Designing a helical minibinder against a bacterial deoxygluconate dehydrogenase

This site posed a problem of shape and polarity. Much of it was a hydrophobic surface of alanines, leucines and aromatic rings, but it also held strand backbone and charged side chains, which are costly to bury without a partner. A binder had to cover the first while accommodating the rest.

The target sequence: MFSYLGGQWSPAYSATKHALAGFTKAYCDELGQYNIQVNGIAPGYYATDITLATRSNPETNQRVLDHIPANRWGDTQDLMGAAVFLASPASNYVNGHLLVVDGGYLVR

The starting binder, 88 residues long: MSFSKEVIEKLFELAEEAMFGGDPEELLDEVVEVLLENIENKKLRKVVRKMKRFIDREAEEAESEEERRMIYKALLLNMVIIFVKNAQ

Backbone model:
Amino acid sequence: MFSYLGGQWSPAYSATKHALAGFTKAYCDELGQYNIQVNGIAPGYYATDITLATRSNPETNQRVLDHIPANRWGDTQDLMGAAVFLASPASNYVNGHLLVVDGGYLVR
Amino acid sequence: MSFSKEVIEKLFELAEEAMFGGDPEELLDEVVEVLLENIENKKLRKVVRKMKRFIDREAEEAESEEERRMIYKALLLNMVIIFVKNAQ
């Protein structure tokens, strides 16, 4: 059970995290000359079309949820509120930050 | 740069649709079109096009369709955040 979740989920999740980190770093650096803030969101595991197969399989679903302190998949409101915050004046002192929105996945 | 409320709402609708249901590659094309139509600064329009190419390149390196779609979804969302923040 442990090797299944680790092997099957890590590649897609890790590739997305690498792309996000590279994007944020490259454009924070380039856009600083225009006085433009560059922040982003790193989503955890969300109830989407991509995760449907995993969420529908009781064993893989439970394996993912065991790793998430919030004990649930993320949904639209969990993500889009953070997006509004980062896109608003409320984030005027935040720059170069990748905000993890994952229900606690990374701490466990 | 400055975006109308209608443009901001459209960009967030596209990002939400890309994250939760739609085809994120097609939706990225729509995001880029909206940005290019509403950004007057030529240097920033070039950055929009560079970001699109960056995203396509990362997605091309993906080893699965799942990985490819996740890359498009996440980077599209973050592209919208950047430009909406800095258009206010």

Nothing here was measured: a model predicted the structures, and its rating of each interface supplied the outcomes.

The binder met the target through helices 1, 3 and 4. Each round mutated the working design, the best so far, and was compared with it.

1. Phe54→Ile/Lys85→Phe made binding far less likely, by the model, which could not place the binder reliably. Phe54 in helix 3 had lain against target Gly22, Phe23 and Tyr27, while Lys85 in helix 4 had hydrogen-bonded to target Ser88 and Asn92. Either loss could have been responsible.

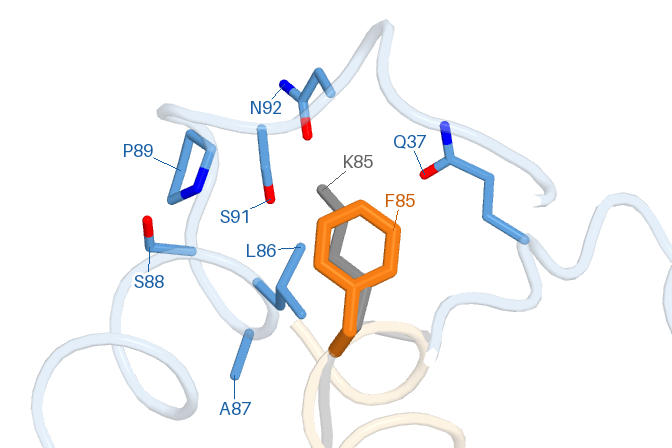
Lys85→Phe near target Ser88 and Asn92, with the old side chain gray, the new one orange and target residues blue. Dashes in these pictures mark polar contacts in a single prediction; the text counts only contacts that most of the models share.

2. Leu75→Tyr/Ile82→Tyr, both in helix 4, was inferior by the score. Tyr75 lost target Leu20, and Tyr82 gave up target Val38 while hydrogen-bonding to Thr24. Binder Leu44 also left target Tyr34 and Ile36, suggesting that the larger rings displaced helix 3.

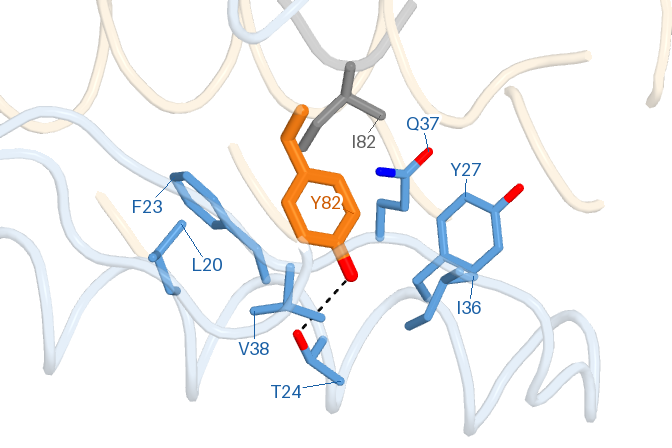
Ile82→Tyr among target Phe23, Thr24, Tyr27 and Val38.

3. Glu16→Asp/Met51→Phe/Leu75→Ile was predicted to impair binding severely. Each position lost packing: Asp16 in helix 1 no longer reached target Met80, Phe51 in helix 3 lost target Tyr27, and Ile75 kept only target Leu20. Hydrophobicity alone apparently did not ensure a fit.

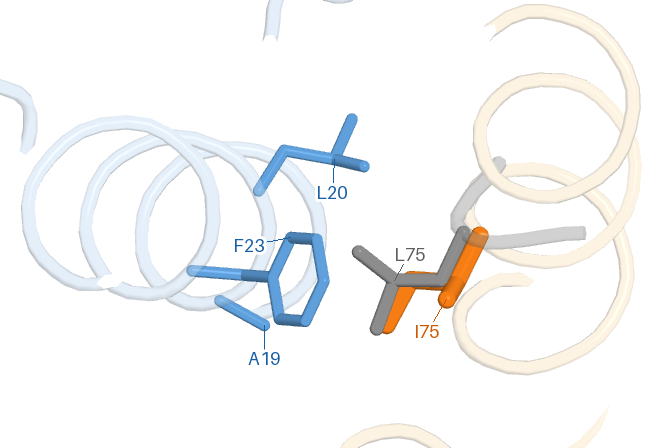
Leu75→Ile beside target Ala19, Leu20 and Phe23.

4. With Asn78→Ser, predicted affinity was higher, and this became the working design. The helix 4 asparagine had hydrogen-bonded to the backbone of target Ile41. Serine bonded to the backbone of target Asn39 instead and touched Phe23. A smaller polar group probably fitted this strand more easily.

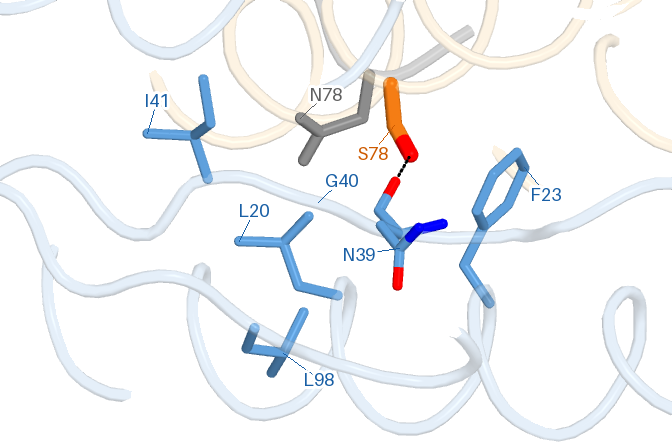
Asn78→Ser near target Phe23, Asn39 and Ile41.

5. Met70→Leu/Leu75→Trp/Lys85→Phe proved far inferior by the score and yielded no dependable complex. Met70 had touched target Ala12. Tryptophan may have crowded the target's Ala19, Leu20 and Phe23, and phenylalanine again could not supply the hydrogen bonds of Lys85.

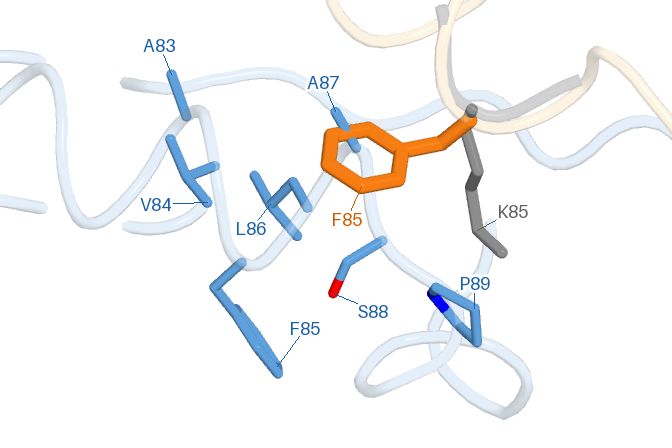
Lys85→Phe near target Ala87 and Ser88, with the variant laid onto the earlier design's pose.

6. After Phe20→Tyr/Met51→Arg/Asn86→Leu, predicted affinity was much lower. Tyr20 in helix 1 kept only target Thr76 from a broad patch, while Leu86 added target Tyr34. Arg51 formed a salt bridge with target Glu30 but brought charge beside Phe23 and Tyr27, a possible cost.

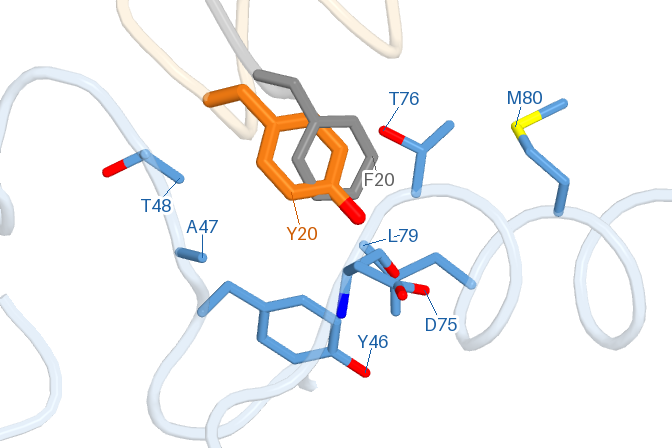
Phe20→Tyr near target Tyr46, Thr76 and Leu79.

7. Glu16→Gln/Lys50→Asp/Glu67→Ile left predicted binding about the same, and the working design stayed. Asp50 in helix 3 replaced a salt bridge to target Glu30 with like charges, Gln16 gained target Met80, and Ile67 lost target Ala15. Either the bridge mattered little or the effects cancelled.

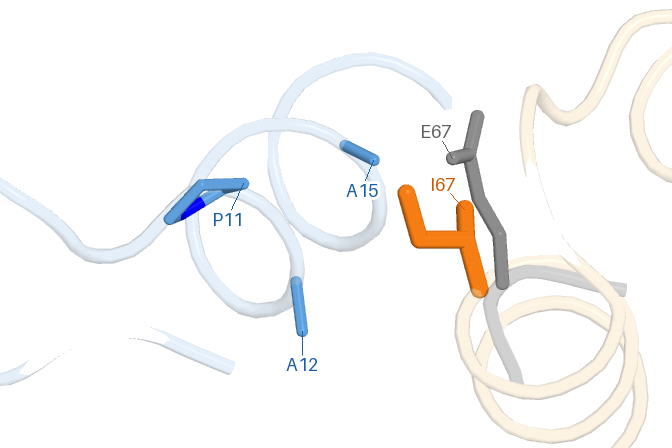
Glu67→Ile beside target Pro11, Ala12 and Ala15.

8. Ile55→Val/Glu58→Asp was less likely to bind, by the model. Both helix 3 side chains lost one carbon. Val55 no longer held target Phe23 and Asp58 only grazed target Ala19, so reach seemed to matter here.

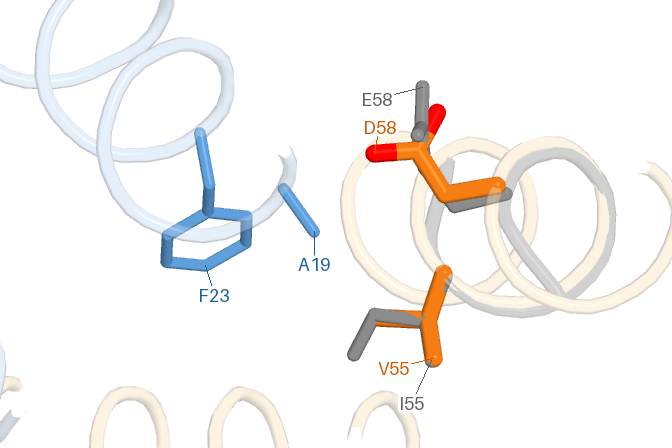
Ile55→Val and Glu58→Asp opposite target Phe23 and Ala19.

9. Lys43→Gly made no appreciable difference to the score and was not kept. Both residues merely brushed target Tyr34, suggesting that this helix 3 side chain contributed little.

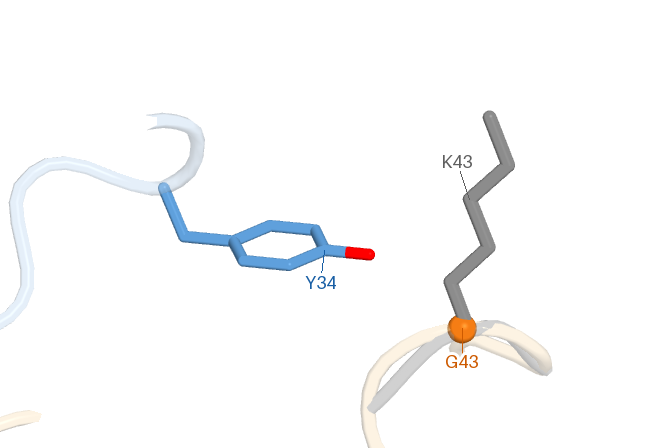
Lys43→Gly next to target Tyr34.

10. Phe20→Ser/Arg69→Lys/Ile81→Val was predicted to improve binding, and all three were carried forward. Ser20 traded broad aromatic packing for a hydrogen bond to target Thr76, which binder Met19 now also engaged. In helix 4, Lys69 still touched target Ile50, and Val81 lost target Ile41 but kept Ala83, Leu86 and Ala87. Smaller residues may have eased the fit, though none was tested alone.

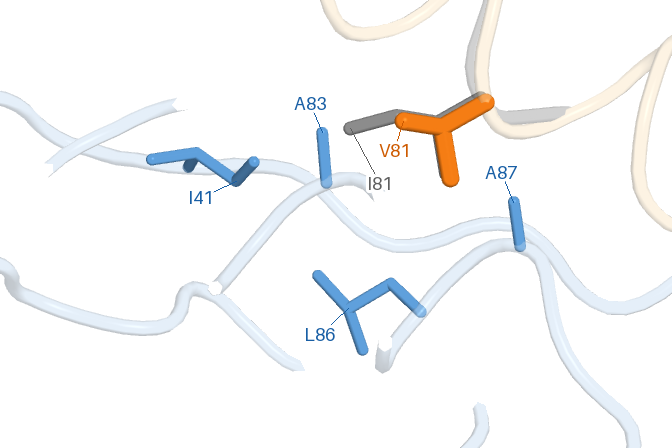
Ile81→Val among target Ile41, Ala83, Leu86 and Ala87.

11. Ile55→Thr/Ile82→Tyr lowered predicted affinity sharply. Both positions lost target Phe23, although Tyr82 reached Tyr27. As in round 2, binder Leu44 left target Tyr34 and Ile36, strengthening the suspicion that a ring at 82 disturbed helix 3.

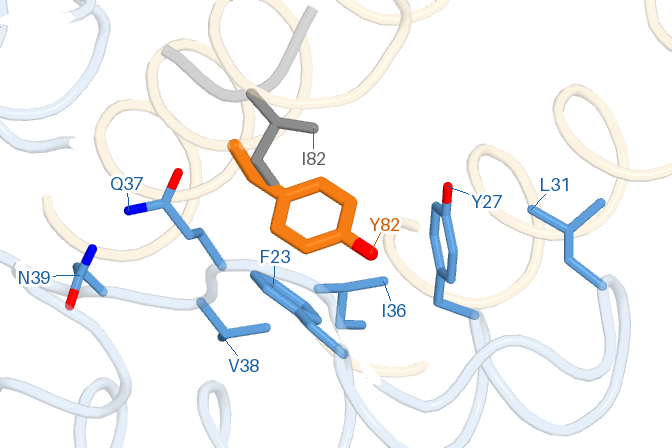
Ile82→Tyr near target Phe23, Tyr27 and Val38.

12. The model found Met51→Leu/Leu77→Ile much less likely to bind. Leu51 kept target Phe23 but lost Tyr27, and Ile77 in helix 4 scarcely met target Ile41. Branching nearer the backbone may have cost both positions their reach.

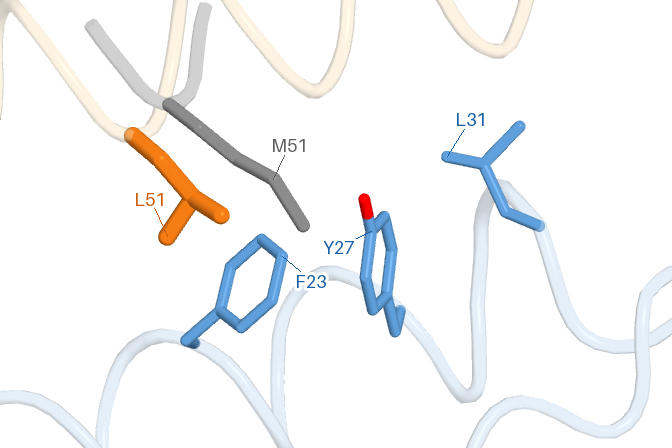
Met51→Leu beside target Phe23 and Tyr27.

13. Val47→Ala/Met51→Leu/Leu77→Tyr was also far inferior by the score, with no trustworthy placement. Val47 in helix 3 had packed against target Tyr27 and Leu31. Alanine probably left a gap there, and tyrosine may have crowded target Ile41, but no structure could confirm this.

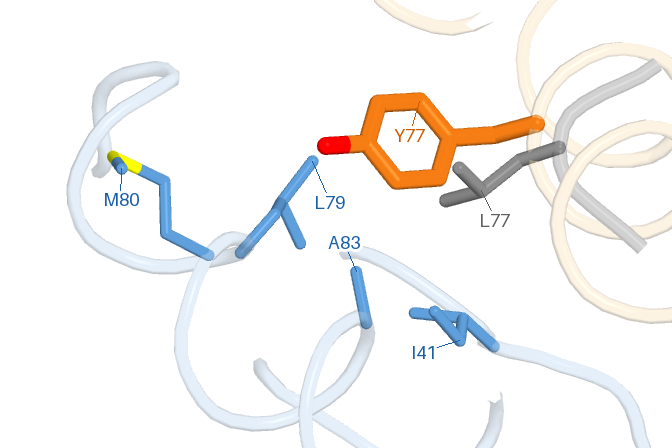
Leu77→Tyr near target Ile41, Leu79 and Met80.

14. Val47→Leu/Glu66→Leu was predicted to impair binding. Leu47 kept valine's partners, and Leu66 in helix 4 added target Gln8 and Trp9. However, binder Leu44 lost target Tyr34 and Ile36, perhaps because its bulkier neighbour lifted that end of helix 3.

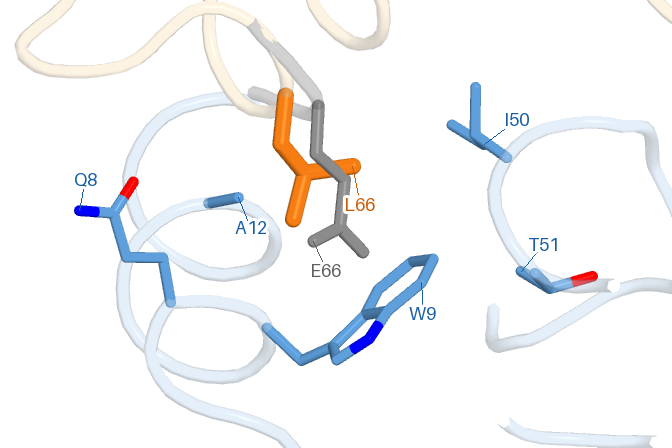
Glu66→Leu near target Gln8, Trp9, Ala12 and Ile50.

15. For Glu67→Ala/Ala74→Gln/Ser78→His, all in helix 4, predicted affinity was far lower. Ala67 shifted from target Ala15 to Ala12, Gln74 added target Thr16 and Pro43, and His78 bonded to the backbone of target Ile41. Binder Val81 and Ile82 lost some packing, so the added bulk may have pushed the helix outward.

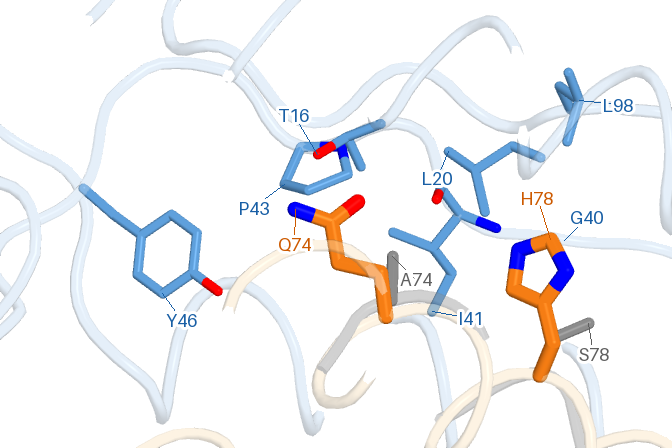
Ala74→Gln and Ser78→His near target Thr16, Leu20, Ile41 and Pro43.

16. Lys50→Arg/Ile82→Pro was superior by the score and became the working design. Arg50 preserved the bonds to target Tyr27 and Glu30. Pro82 kept target Val38 and released Phe23, which binder Met79 took up, while binder Ser78 bonded to the backbone of target Ile41. Proline usually strains a helix but may have reseated this one; its share of the gain was not isolated.

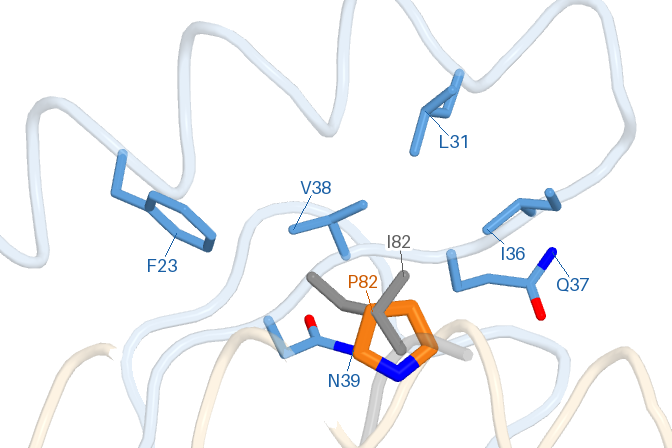
Ile82→Pro near target Phe23 and Val38.

17. With Lys73→Leu/Val84→Ile/Lys85→Arg, all in helix 4, the design was less likely to bind, by the model. Arg85 kept hydrogen bonds to target Gln37, Ser91 and Asn92, and Ile84, like valine, only skimmed target Ala87. Leu73 lost target Ile50, perhaps for want of lysine's length.

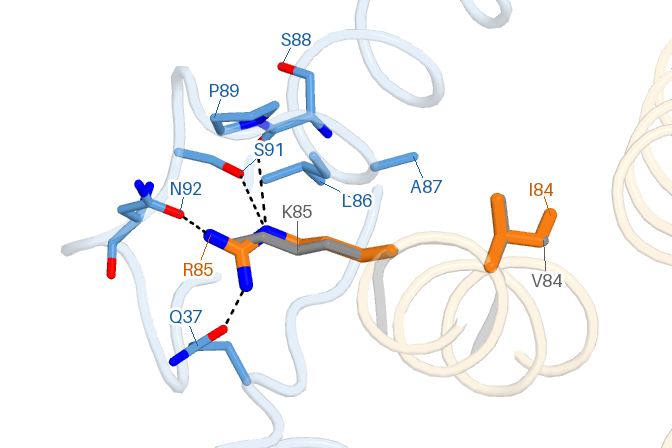
Val84→Ile and Lys85→Arg near target Gln37, Ala87, Ser91 and Asn92.

18. Glu67→Met was neutral by the score and was set aside. Methionine added target Pro11 to Ala12 and Ala15, while binder Lys69 lost target Ile50. Glutamate's charge seemed dispensable here.

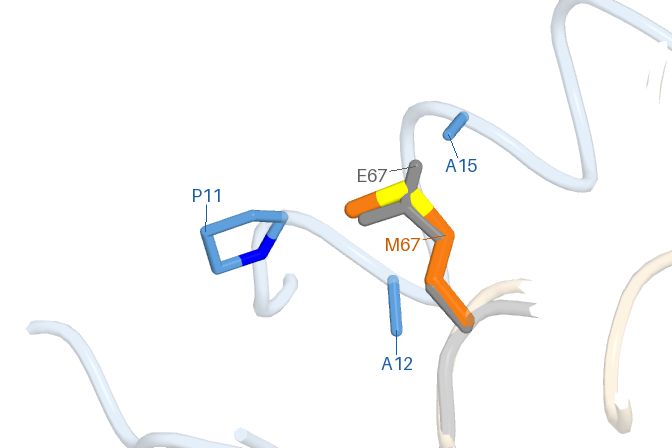
Glu67→Met against target Pro11, Ala12 and Ala15.

19. Ala74→Leu left predicted affinity essentially unchanged and was not adopted. Leucine kept target Leu20 and reached Leu5 and Pro43, but binder Ser78 lost its bond to target Ile41 and binder Met79 left target Phe23. Gains and losses plausibly balanced.

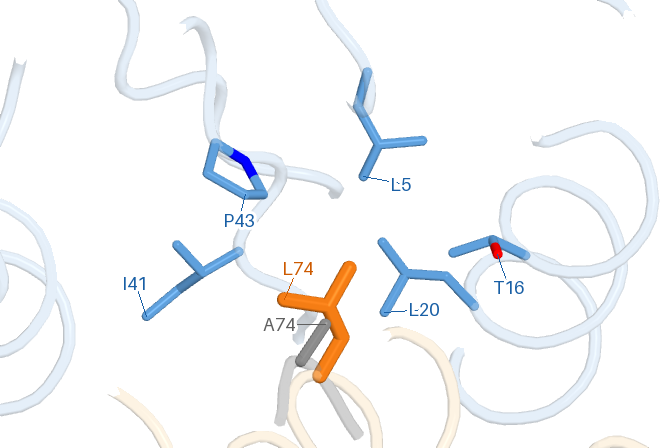
Ala74→Leu among target Leu5, Leu20 and Pro43.

The best design came from round 16 and carried Phe20→Ser/Lys50→Arg/Arg69→Lys/Asn78→Ser/Ile81→Val/Ile82→Pro. It was far more likely to bind than the start, by the model, and its interface was predicted with confidence.

Its sequence: MSFSKEVIEKLFELAEEAMSGGDPEELLDEVVEVLLENIENKKLRKVVRRMKRFIDREAEEAESEEERKMIYKALLLSMVVPFVKNAQ

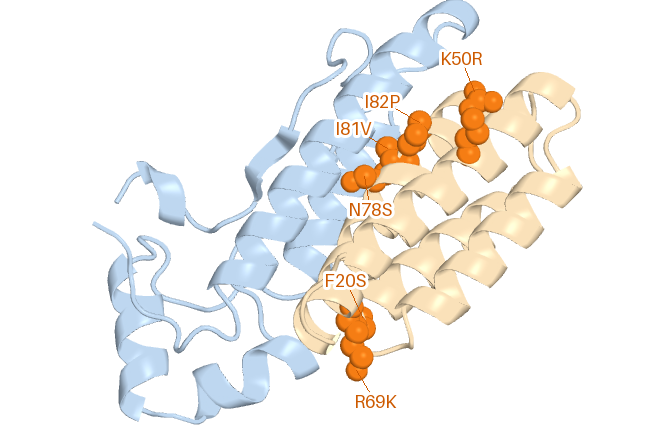
The final complex, with the target pale blue, the binder pale orange and side chains that differ from the start as orange spheres.

What the predictions favored was a closely fitted hydrophobic centre. The binder's Val47, Met51, Phe54, Ile55 and Leu75 covered the target's Leu20, Phe23, Tyr27 and Leu31, flanked by Leu44 on target Tyr34 and Ile36 and by Leu77 on target Ile41. Every variant that altered positions 47, 51, 54, 55, 75 or 77 fared worse, though always with other mutations present.

Around that centre, the model preferred compact binder residues: serine at 78 to hydrogen-bond with the target strand, serine at 20 facing target Thr76, and valine at 81 and proline at 82 for close packing. Only Ser78 earned its credit alone. Lys85 suited the target's polar Gln37, Ser91 and Asn92, while binder positions 43, 67 and 74 tolerated some change without gain. The predictions argued against large rings at binder positions 75, 78, 82 and 85, against shortening side chains that only just reached the target, and against adding contacts at the expense of the central packing.